Client: The target is a bacterial DUF2267 domain-containing protein: MAMHVAAFEKTIEKSNAWIRELMQDLEWNDPQRAYRALRVVLHALRDHLPLGETAQLGAQLPMLLRGLYFEGWRPADRLAKERHEADFLLRVAEYFDNDSELETVGDLSRMVSAVFRILSRHVSRGEIADIVHLLPRELREYWA

The starting antibody Fv, numbered sequentially along each chain, is: VH: EVQLVESGGGLVQPGGSLRLSCAASGFKLFAVAMSWVRQAPGKGLEWVATIKNDGDRTYYLDSVKGRFTISRDSSKNTLYLQMNSLRAEDTAVYYCAPLNTSKLHYWGQGTLVTVSS VL: DIQMTQSPSSLSASVGDRVTITCKASQNIDDDLAWYQQKPGKAPKTLIYLADNLQTGVPSRFSGSGSGTDFTLTISSLQPEDFATYFCLQRYDSRYTFGQGTKVEIK

Predicted starting complex, target first:
């Protein structure tokens, strides 16, 4: 008999909905690819935000994805400052398990932009605006 | 462990063509913008061209626009500079480097292009 | 394009001297300025990024300062290995520009 906690079932449903949206946006058929894309972008984003903003974004994620977002987080490794999209994209690339997995993505900028659009649809407008201001300015068009 | 190795330089007559290569290892080109920078003998550094990580957004020094083409082959992790209609003032050592990141602070060793009759 | 004016174009100094090199941008570039060191026959080496951040492996006698249009590279106590040519680079827009360079020579 499976244990049924409504909050757990709801967060699974919400998290799976984000994965399906990402698959649709990217025209991908593999939910594991979409899960990986979401994971690596959330981790890079977490690493590029001040502690307070990291917490504020986390508060607006589905509970399961919030756990994922904080997995393995080392706040002391936060980047000092960045002005260019390349630094963000290199961090995203570092979170893939190997070069073979990374190469299956094809267009890293397109993948990152798709994840940012998912966030824009589910996270409050004010929070997205704060995040956009804190990231390298070249990434601003990724959110459109 | 990061390495950039330029090749393809040489002696060429005015109006000629050369194709420079920059083989990258230790990182993937589709994650970074890459640039070519040149240095004429006894002169300073001059930025020549940049290709963004997507392979589509390209930027050129005005004096080479229309004559030079920056490109890359992601499967070979290699950056290229096709140089056409070469002029004496293009004589320089050509370097490749990712200029717009603090994480990859490496330059190649350079390859010499000499345009002389 | 953004013009980068570097001064002086050359200077002579002794080991132990404090050396200051300046770079002026023709428009605001925030802090998006890098400093490079180049020795004869070698590729340039990054010293400073984003105006005042010391690159990994660069001695602490090197420091950078400035924002907007006016930037300074300082070597607090010149060493024999510091005789080289120094360049600034603006990375503010996609059409990068270098300063013309400053040659630091032994007195």
């Amino acid at each position: 008999m499976a244990m049924h906690v409504a909050a757990f079932e709801k967060t699974i449903e919400k998290s799976n909905a984000w994965i399906r949206e990402l698959m649709q946006d990217l025209e991908w058929n593999d939910p594991q690819r979409a899960y990986r894309a979401l994971r690596v972008v959330l981790h890079a984003l977490r690493d590029h935000l001040p502690l307070g903003e990291t917490a504020q974004l986390g508060a607006q994620l589905p509970m399961l994805l919030r756990g994922l977002y904080f997995e393995g987080w080392r706040p002391a490794d936060r980047l000092a400052k960045e002005r260019h999209e390349a630094d963000f994209l290199l961090r995203v690339a570092e979170y893939f398990d190997n070069d073979s997995e990374l190469e299956t993505v094809g267009d890293l900028s397109r993948m990152v932009s798709a994840v940012f659009r998912i966030l824009s649809r589910h996270v409050s407008r004010g929070e997205i605006a704060d995040i956009v201001h804190l990231l390298p300015r070249e990434l601003r068009e990724y959110w459109a | 462990e990061v390495q950039l190795v330029e090749s393809g330089g040489g002696l060429v007559q005015p109006g000629g063509s050369l194709r420079l290569s920059c083989a990258a290892s230790g990182f993937k080109l589709f994650a970074v913008a890459m640039s070519w920078v040149r240095q004429a003998p006894g002169k300073g550094l001059e930025w020549v061209a940049t290709i963004k990580n997507d392979g589509d957004r390209t930027y050129y020094l005005d004096s080479v626009k229309g004559r030079f083409t920056i490109s890359r082959d992601s499967s070979k992790n290699t950056l290229y500079l096709q140089m056409n209609s070469l002029r004496a003032e293009d004589t320089a050592v050509y370097y490749c480097a990712p200029l717009n990141t603090s994480k990859l602070h490496y330059w190649g060793q350079g390859t010499l292009v000499t345009v002389s009759s | 394009d953004i013009q980068m004016t570097q001064s002086p174009s050359s200077l002579s100094a002794s080991v132990g001297d404090r050396v200051t090199i300046t770079c002026k941008a023709s428009q605001n570039i925030d802090d998006d300025l890098a400093w490079y060191q180049q020795k004869p026959g070698k590729a340039p080496k990054t010293l400073i990024y984003l105006a005042d951040n010391l690159q990994t492996g660069v001695p602490s006698r090197f420091s950078g300062s400035g924002s907007g249009t006016d930037f300074t590279l300082t070597i607090s106590s010149l060493q024999p290995e510091d005789f080289a040519t120094y360049f600034c680079l603006q990375r503010y827009d996609s059409r990068y520009t270098f300063g013309q360079g400053t040659k630091v020579e032994i007195k």

Consultant: Every structure and outcome here is computed by a prediction model, not measured in an assay.

Client: Take aspartate in place of heavy Asn100, which rests against target His84, and proline in place of light Leu50, which lies along target Lys81 and Arg83. Better binder, worse or equivalent?

Consultant: A far worse binder, by prediction. The model finds no reliable way to dock it. A new charge near His84 or a proline constraining the loop could be responsible, but the pair can't be separated.

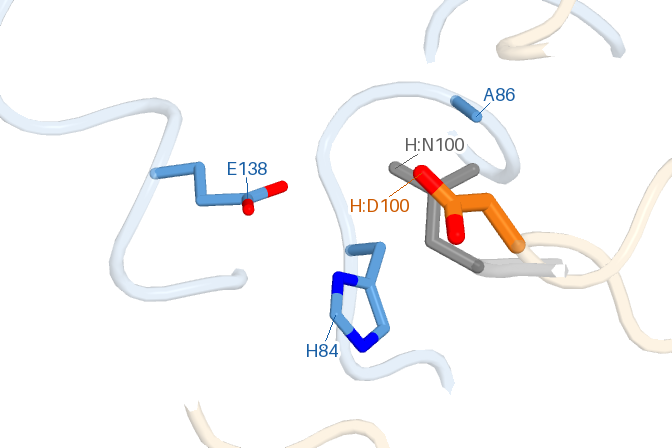
Aspartate in place of heavy Asn100 near target His84, Ala86 and Glu138, with the old side chain gray, the new one orange and the target blue. Here and below, any dashes link polar atoms that lie close in one sampled model; the discussion ignores those that don't recur across predictions.

Client: Heavy Arg57 forms salt bridges with target Glu85 and Glu141, and light Tyr92 touches target Arg137 and hydrogen-bonds to it through the backbone. Do histidine in place of Arg57 and phenylalanine in place of Tyr92 weaken or strengthen binding?

Consultant: They weaken predicted binding. His57 makes no lasting contact, and Phe92 only grazes Arg137. Histidine is shorter and mostly uncharged, so probably a poor partner for those glutamates, though either swap may contribute.

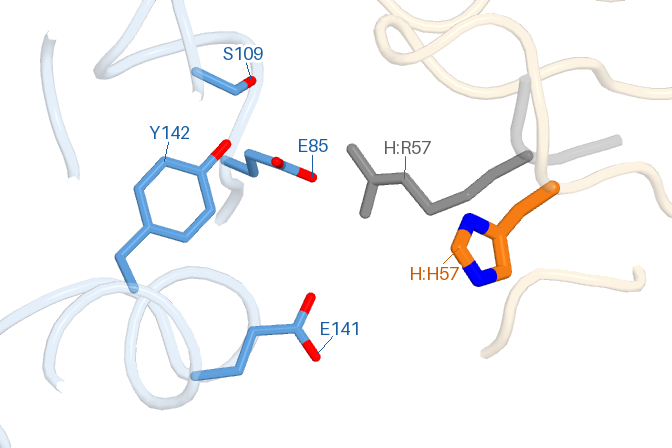
Histidine in place of heavy Arg57, with target Glu85, Ser109, Glu141 and Tyr142.

Client: Heavy Ala31, in CDR-H1, touches target Leu90. Could valine in its place boost affinity?

Consultant: Yes, it is predicted to, and this becomes the working design. Val31 keeps Leu90 and reaches target Leu89, Ala93 and Leu108. These form a hydrophobic patch on the helices, where the branched side chain probably fills space that alanine leaves empty.

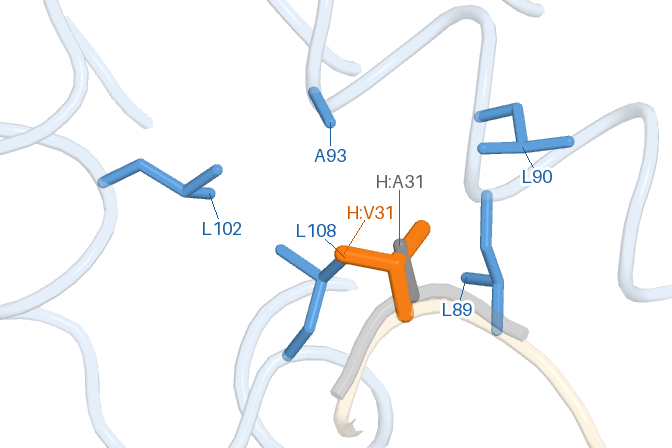
Valine in place of heavy Ala31, with target Leu89, Leu90, Ala93, Leu102 and Leu108.

Client: Next door, heavy Phe30 sits against target Leu102, Glu103 and Leu108. With arginine in its place, does the binder attach better?

Consultant: No, it is expected to attach less well. Arg30 still touches Leu102, pairs with Glu103 and hydrogen-bonds to the target backbone at Leu102 and Gly106, but it loses Leu108. The polar gains apparently don't repay the loss of hydrophobic cover.

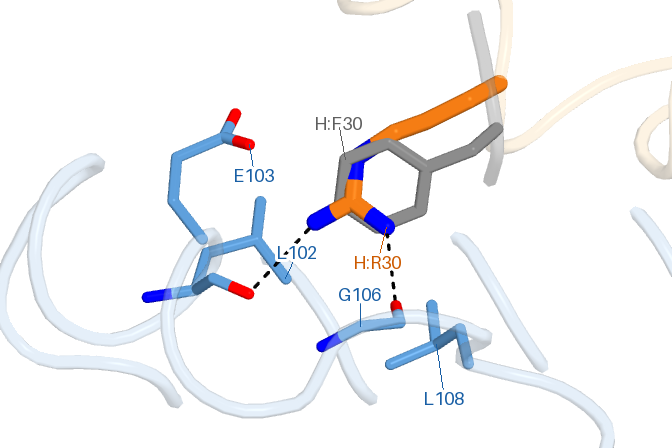
Arginine in place of heavy Phe30, with target Leu102, Glu103, Gly106 and Leu108.

Client: Heavy Asn53, in CDR-H2, touches target Leu89 and hydrogen-bonds to target Ser109. How do you rate threonine in its place?

Consultant: A far worse binder in the prediction, with no dependable docking. Threonine is polar too, but it may not reach Ser109 as the amide does, and its branch close to the backbone may disturb the loop.

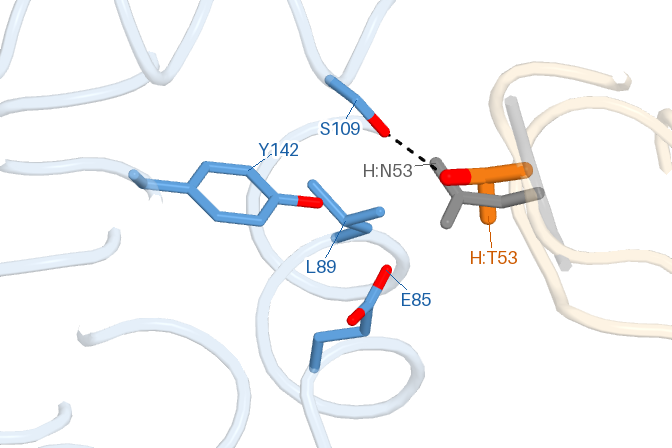
Threonine in place of heavy Asn53, with target Glu85, Leu89, Ser109 and Tyr142.

Client: Heavy Leu104, in CDR-H3, leans on target Leu90. Does threonine in its place weaken or strengthen binding?

Consultant: It weakens modelled binding. Thr104 has no consistent contact, and neighboring heavy Lys103 loses both Leu90 and its hydrogen bond to the backbone of target Asp87. A shorter, polar side chain probably leaves Leu90 less well covered.

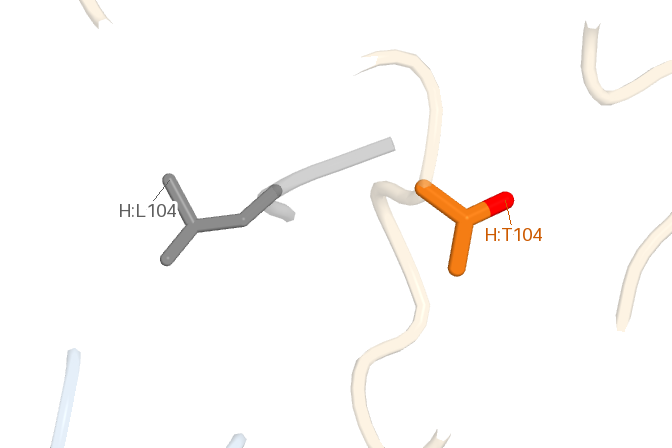
Threonine in place of heavy Leu104, with the old binder laid onto the new pose and no target residue near enough to draw.

Client: In the working design, heavy Arg57 pairs with target Glu141, and heavy Leu104 still meets Leu90. Could tyrosine in place of Arg57 and phenylalanine in place of Leu104 boost affinity?

Consultant: No, predicted affinity falls sharply, and no convincing complex emerges. Tyrosine gives up a charge pair, and phenylalanine may be too bulky for the space, but I can't assign the loss to either.

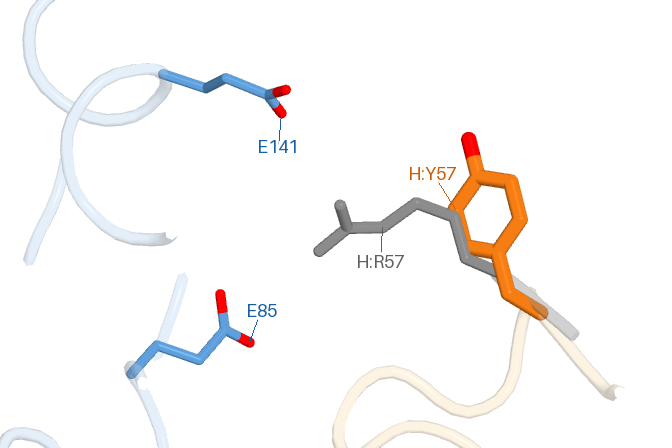
Tyrosine in place of heavy Arg57, with target Glu85 and Glu141.

Client: Heavy Asn100 and light Arg91 both touch target His84, and Arg91 makes backbone hydrogen bonds with it and target Arg137. With leucine in place of Asn100 and serine in place of Arg91, does the binder attach better?

Consultant: No, it is predicted to attach far less well, and the model can't settle on a binding position. Changing both neighbors of His84 may dismantle its seat between the chains.

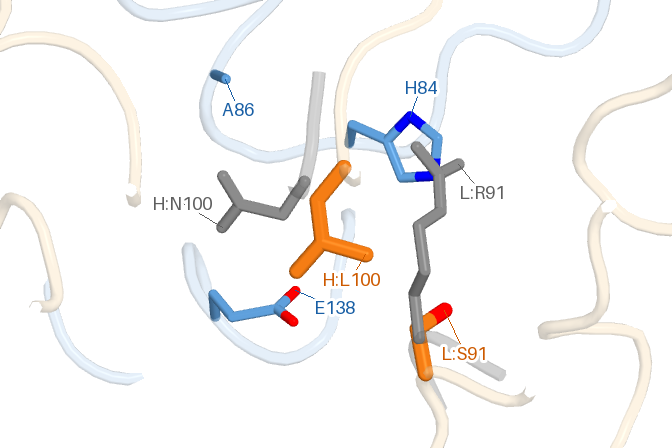
Leucine in place of heavy Asn100 and serine in place of light Arg91, with target His84, Ala86 and Glu138.

Client: Heavy Lys52 forms salt bridges with target Glu85 and Glu138. Evaluate tyrosine in its place.

Consultant: A better binder, by prediction, so the working design now carries Tyr52 along with Val31. The ring lies against both glutamates, and the residue hydrogen-bonds to Glu138. Exposed salt bridges compete with water and often add little, so a firm ring with a hydroxyl may suit this spot better than a flexible lysine.

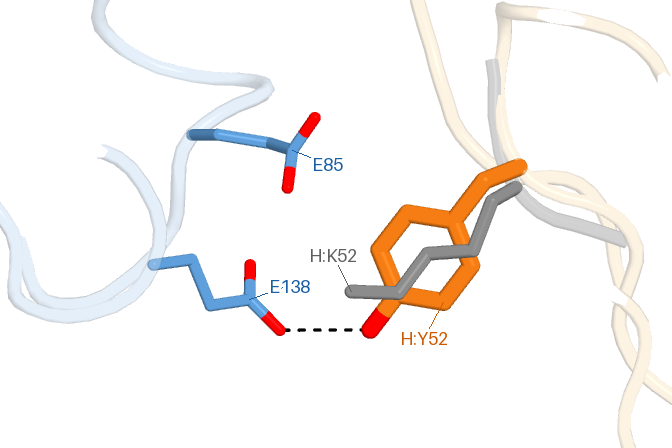
Tyrosine in place of heavy Lys52, with target Glu85 and Glu138.

Client: Heavy Val31 contacts target Leu89, Leu90, Ala93 and Leu108, while heavy Asp54 just brushes target Asp107. Do leucine in place of Val31 and glutamine in place of Asp54 weaken or strengthen binding?

Consultant: They greatly weaken predicted binding. Leu31 loses Leu89, Gln54 meets target Tyr142, and heavy Asn53 loses its hydrogen bond to Ser109. Leucine may fit the patch poorly, or glutamine may shift CDR-H2.

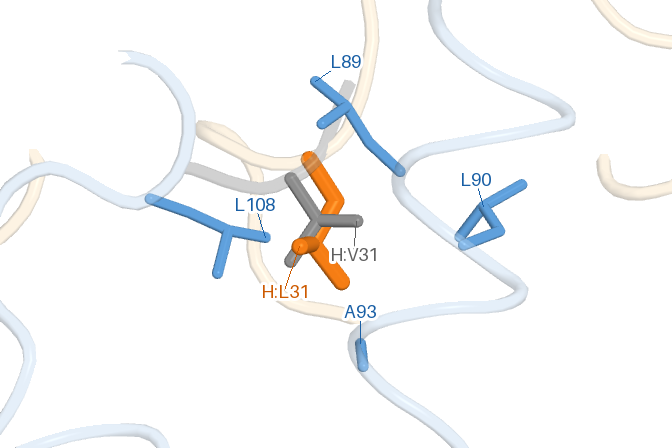
Leucine in place of heavy Val31, with target Leu89, Leu90, Ala93 and Leu108.

Client: Light Arg91, in CDR-L3, touches target His84 and has those backbone hydrogen bonds with His84 and Arg137. Could glycine in its place boost affinity?

Consultant: No, computed affinity drops a long way. Gly91 hardly reaches either residue, and light Asp32 stops resting against His84. Even backbone bonds can depend on a side chain, and the arginine probably holds this loop in shape.

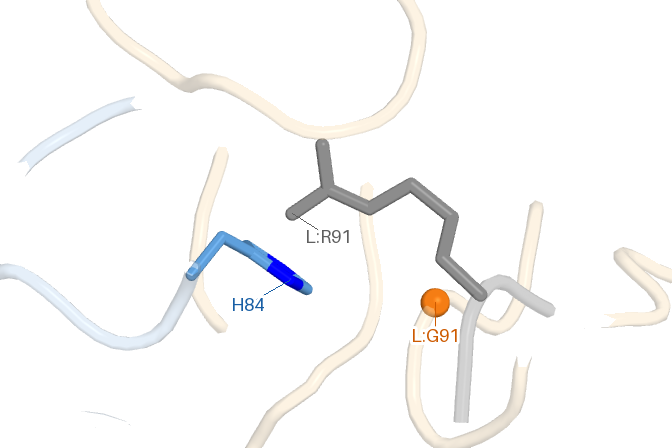
Glycine in place of light Arg91, with target His84.

Client: Back to heavy Val31, on the target's hydrophobic patch. With lysine in its place, does the binder attach better?

Consultant: No, far less well in the model. Lys31 keeps Leu90 and Ala93, reaches target Leu102 and forms a salt bridge with target Asp99, but gives up Leu89 and Leu108. The patch seems to reward a compact, nonpolar shape more than extra reach or charge.

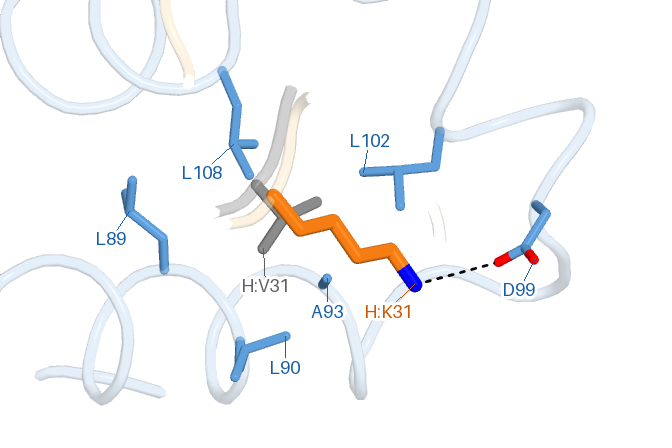
Lysine in place of heavy Val31, with target Leu89, Leu90, Ala93, Asp99, Leu102 and Leu108.

Client: Light Leu50, in CDR-L2, lies along target Lys81 and Arg83. Is tyrosine in its place better, worse or equivalent?

Consultant: About equivalent, by prediction, so the working design keeps leucine. Tyr50 spreads along the target loop from Lys81 to His84 and hydrogen-bonds to target Asp87 and the Arg83 backbone. Light Arg91 no longer rests against His84, which may offset the gains.

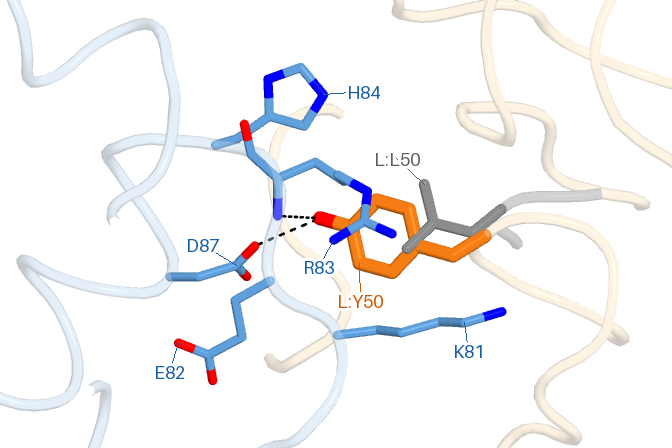
Tyrosine in place of light Leu50, with target Lys81, Glu82, Arg83, His84 and Asp87.

Client: Consider tyrosine in place of heavy Asn100 and serine in place of light Arg91, the residues flanking target His84. Does that weaken or strengthen binding?

Consultant: It severely weakens predicted binding, leaving no trustworthy complex. Tyrosine may crowd His84, but glycine at light 91 is very damaging alone, so losing the arginine might be enough to explain this.

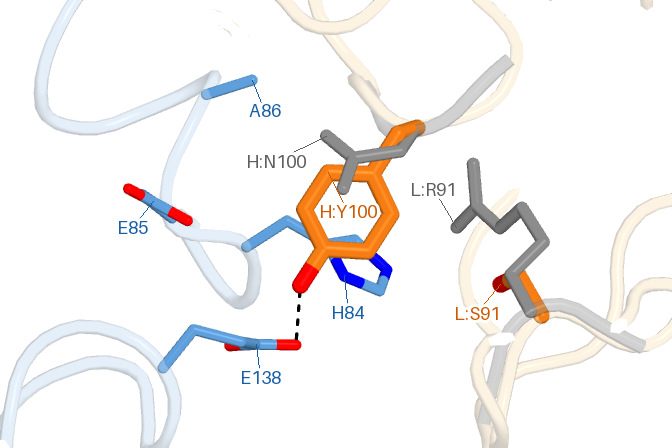
Tyrosine in place of heavy Asn100 and serine in place of light Arg91, with target His84, Glu85, Ala86 and Glu138.

Client: Heavy Phe30 now touches target Leu102 and Glu103, and light Leu50 touches target Lys81 and Arg83. Could leucine in place of Phe30 and isoleucine in place of Leu50 boost affinity?

Consultant: Yes, the prediction improves, and both join the working design. Leu30 keeps the same partners, Ile50 adds target Glu82, and heavy Thr101 picks up target Ala86. Both swaps stay hydrophobic and may refine the fit, though neither can be credited alone.

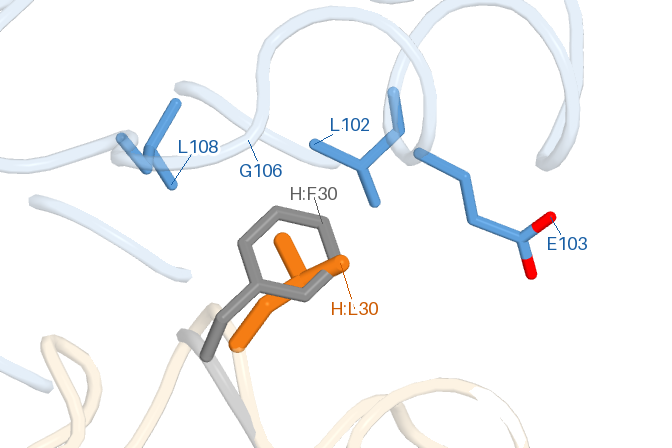
Leucine in place of heavy Phe30, with target Leu102, Glu103, Gly106 and Leu108.

Client: Heavy Asn53 hydrogen-bonds to target Ser109. With alanine in its place, does the binder attach better?

Consultant: No, it is expected to attach less well. Ala53 only skims target Glu85, Leu89 and Ser109, and the hydrogen bond is gone. Since threonine also fares badly, asparagine's amide and shape both probably matter.

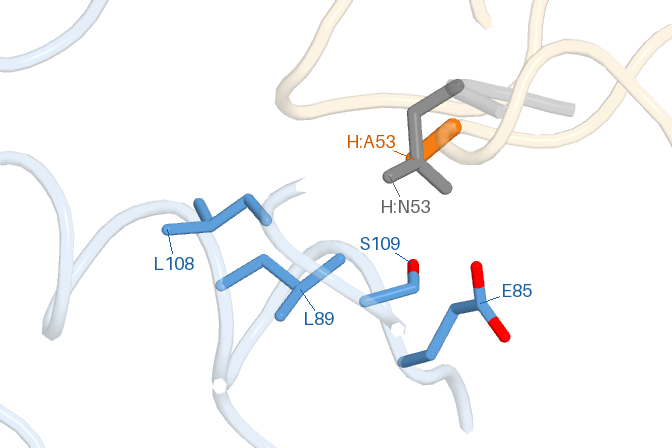
Alanine in place of heavy Asn53, with target Glu85, Leu89, Leu108 and Ser109.

Client: Which design comes out best overall?

Consultant: The one with heavy Leu30, Val31 and Tyr52 and light Ile50. It is predicted to bind far better than the start, with a confidently modelled interface. Its sequence is: VH: EVQLVESGGGLVQPGGSLRLSCAASGFKLLVVAMSWVRQAPGKGLEWVATIYNDGDRTYYLDSVKGRFTISRDSSKNTLYLQMNSLRAEDTAVYYCAPLNTSKLHYWGQGTLVTVSS VL: DIQMTQSPSSLSASVGDRVTITCKASQNIDDDLAWYQQKPGKAPKTLIYIADNLQTGVPSRFSGSGSGTDFTLTISSLQPEDFATYFCLQRYDSRYTFGQGTKVEIK

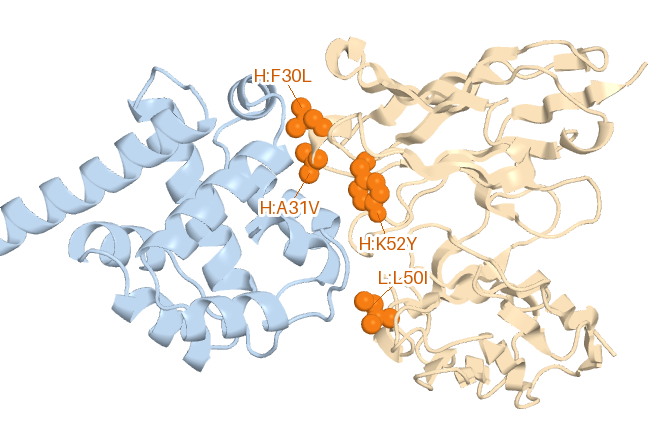
The whole final complex, with the target pale blue, the binder pale orange and side chains that differ from the start as orange spheres.

Client: So what does this target want from a binder?

Consultant: The predictions favor well-fitted hydrophobic side chains over the target's helical patch: valine at heavy 31 among Leu89, Leu90, Ala93 and Leu108, a nonpolar residue at heavy 30 against Leu102, and leucine at heavy 104 against Leu90. On the polar side, they favor heavy Tyr52 against target Glu85 and Glu138, heavy Asn53 bonding to target Ser109, and light Arg91 beside target His84.

Keeping heavy Asn100 and Arg57 and light Tyr92 looks prudent, although each changes only in paired swaps. Light 50 is more forgiving, accepting leucine, isoleucine or tyrosine along the target's Lys81 to Arg83 stretch.

The predictions argue against long, positively charged residues at heavy 30 and 31, even when they gain a salt bridge, and against shortening heavy 53, heavy 104 or light 91. Added contacts seem to help only when the existing fit survives.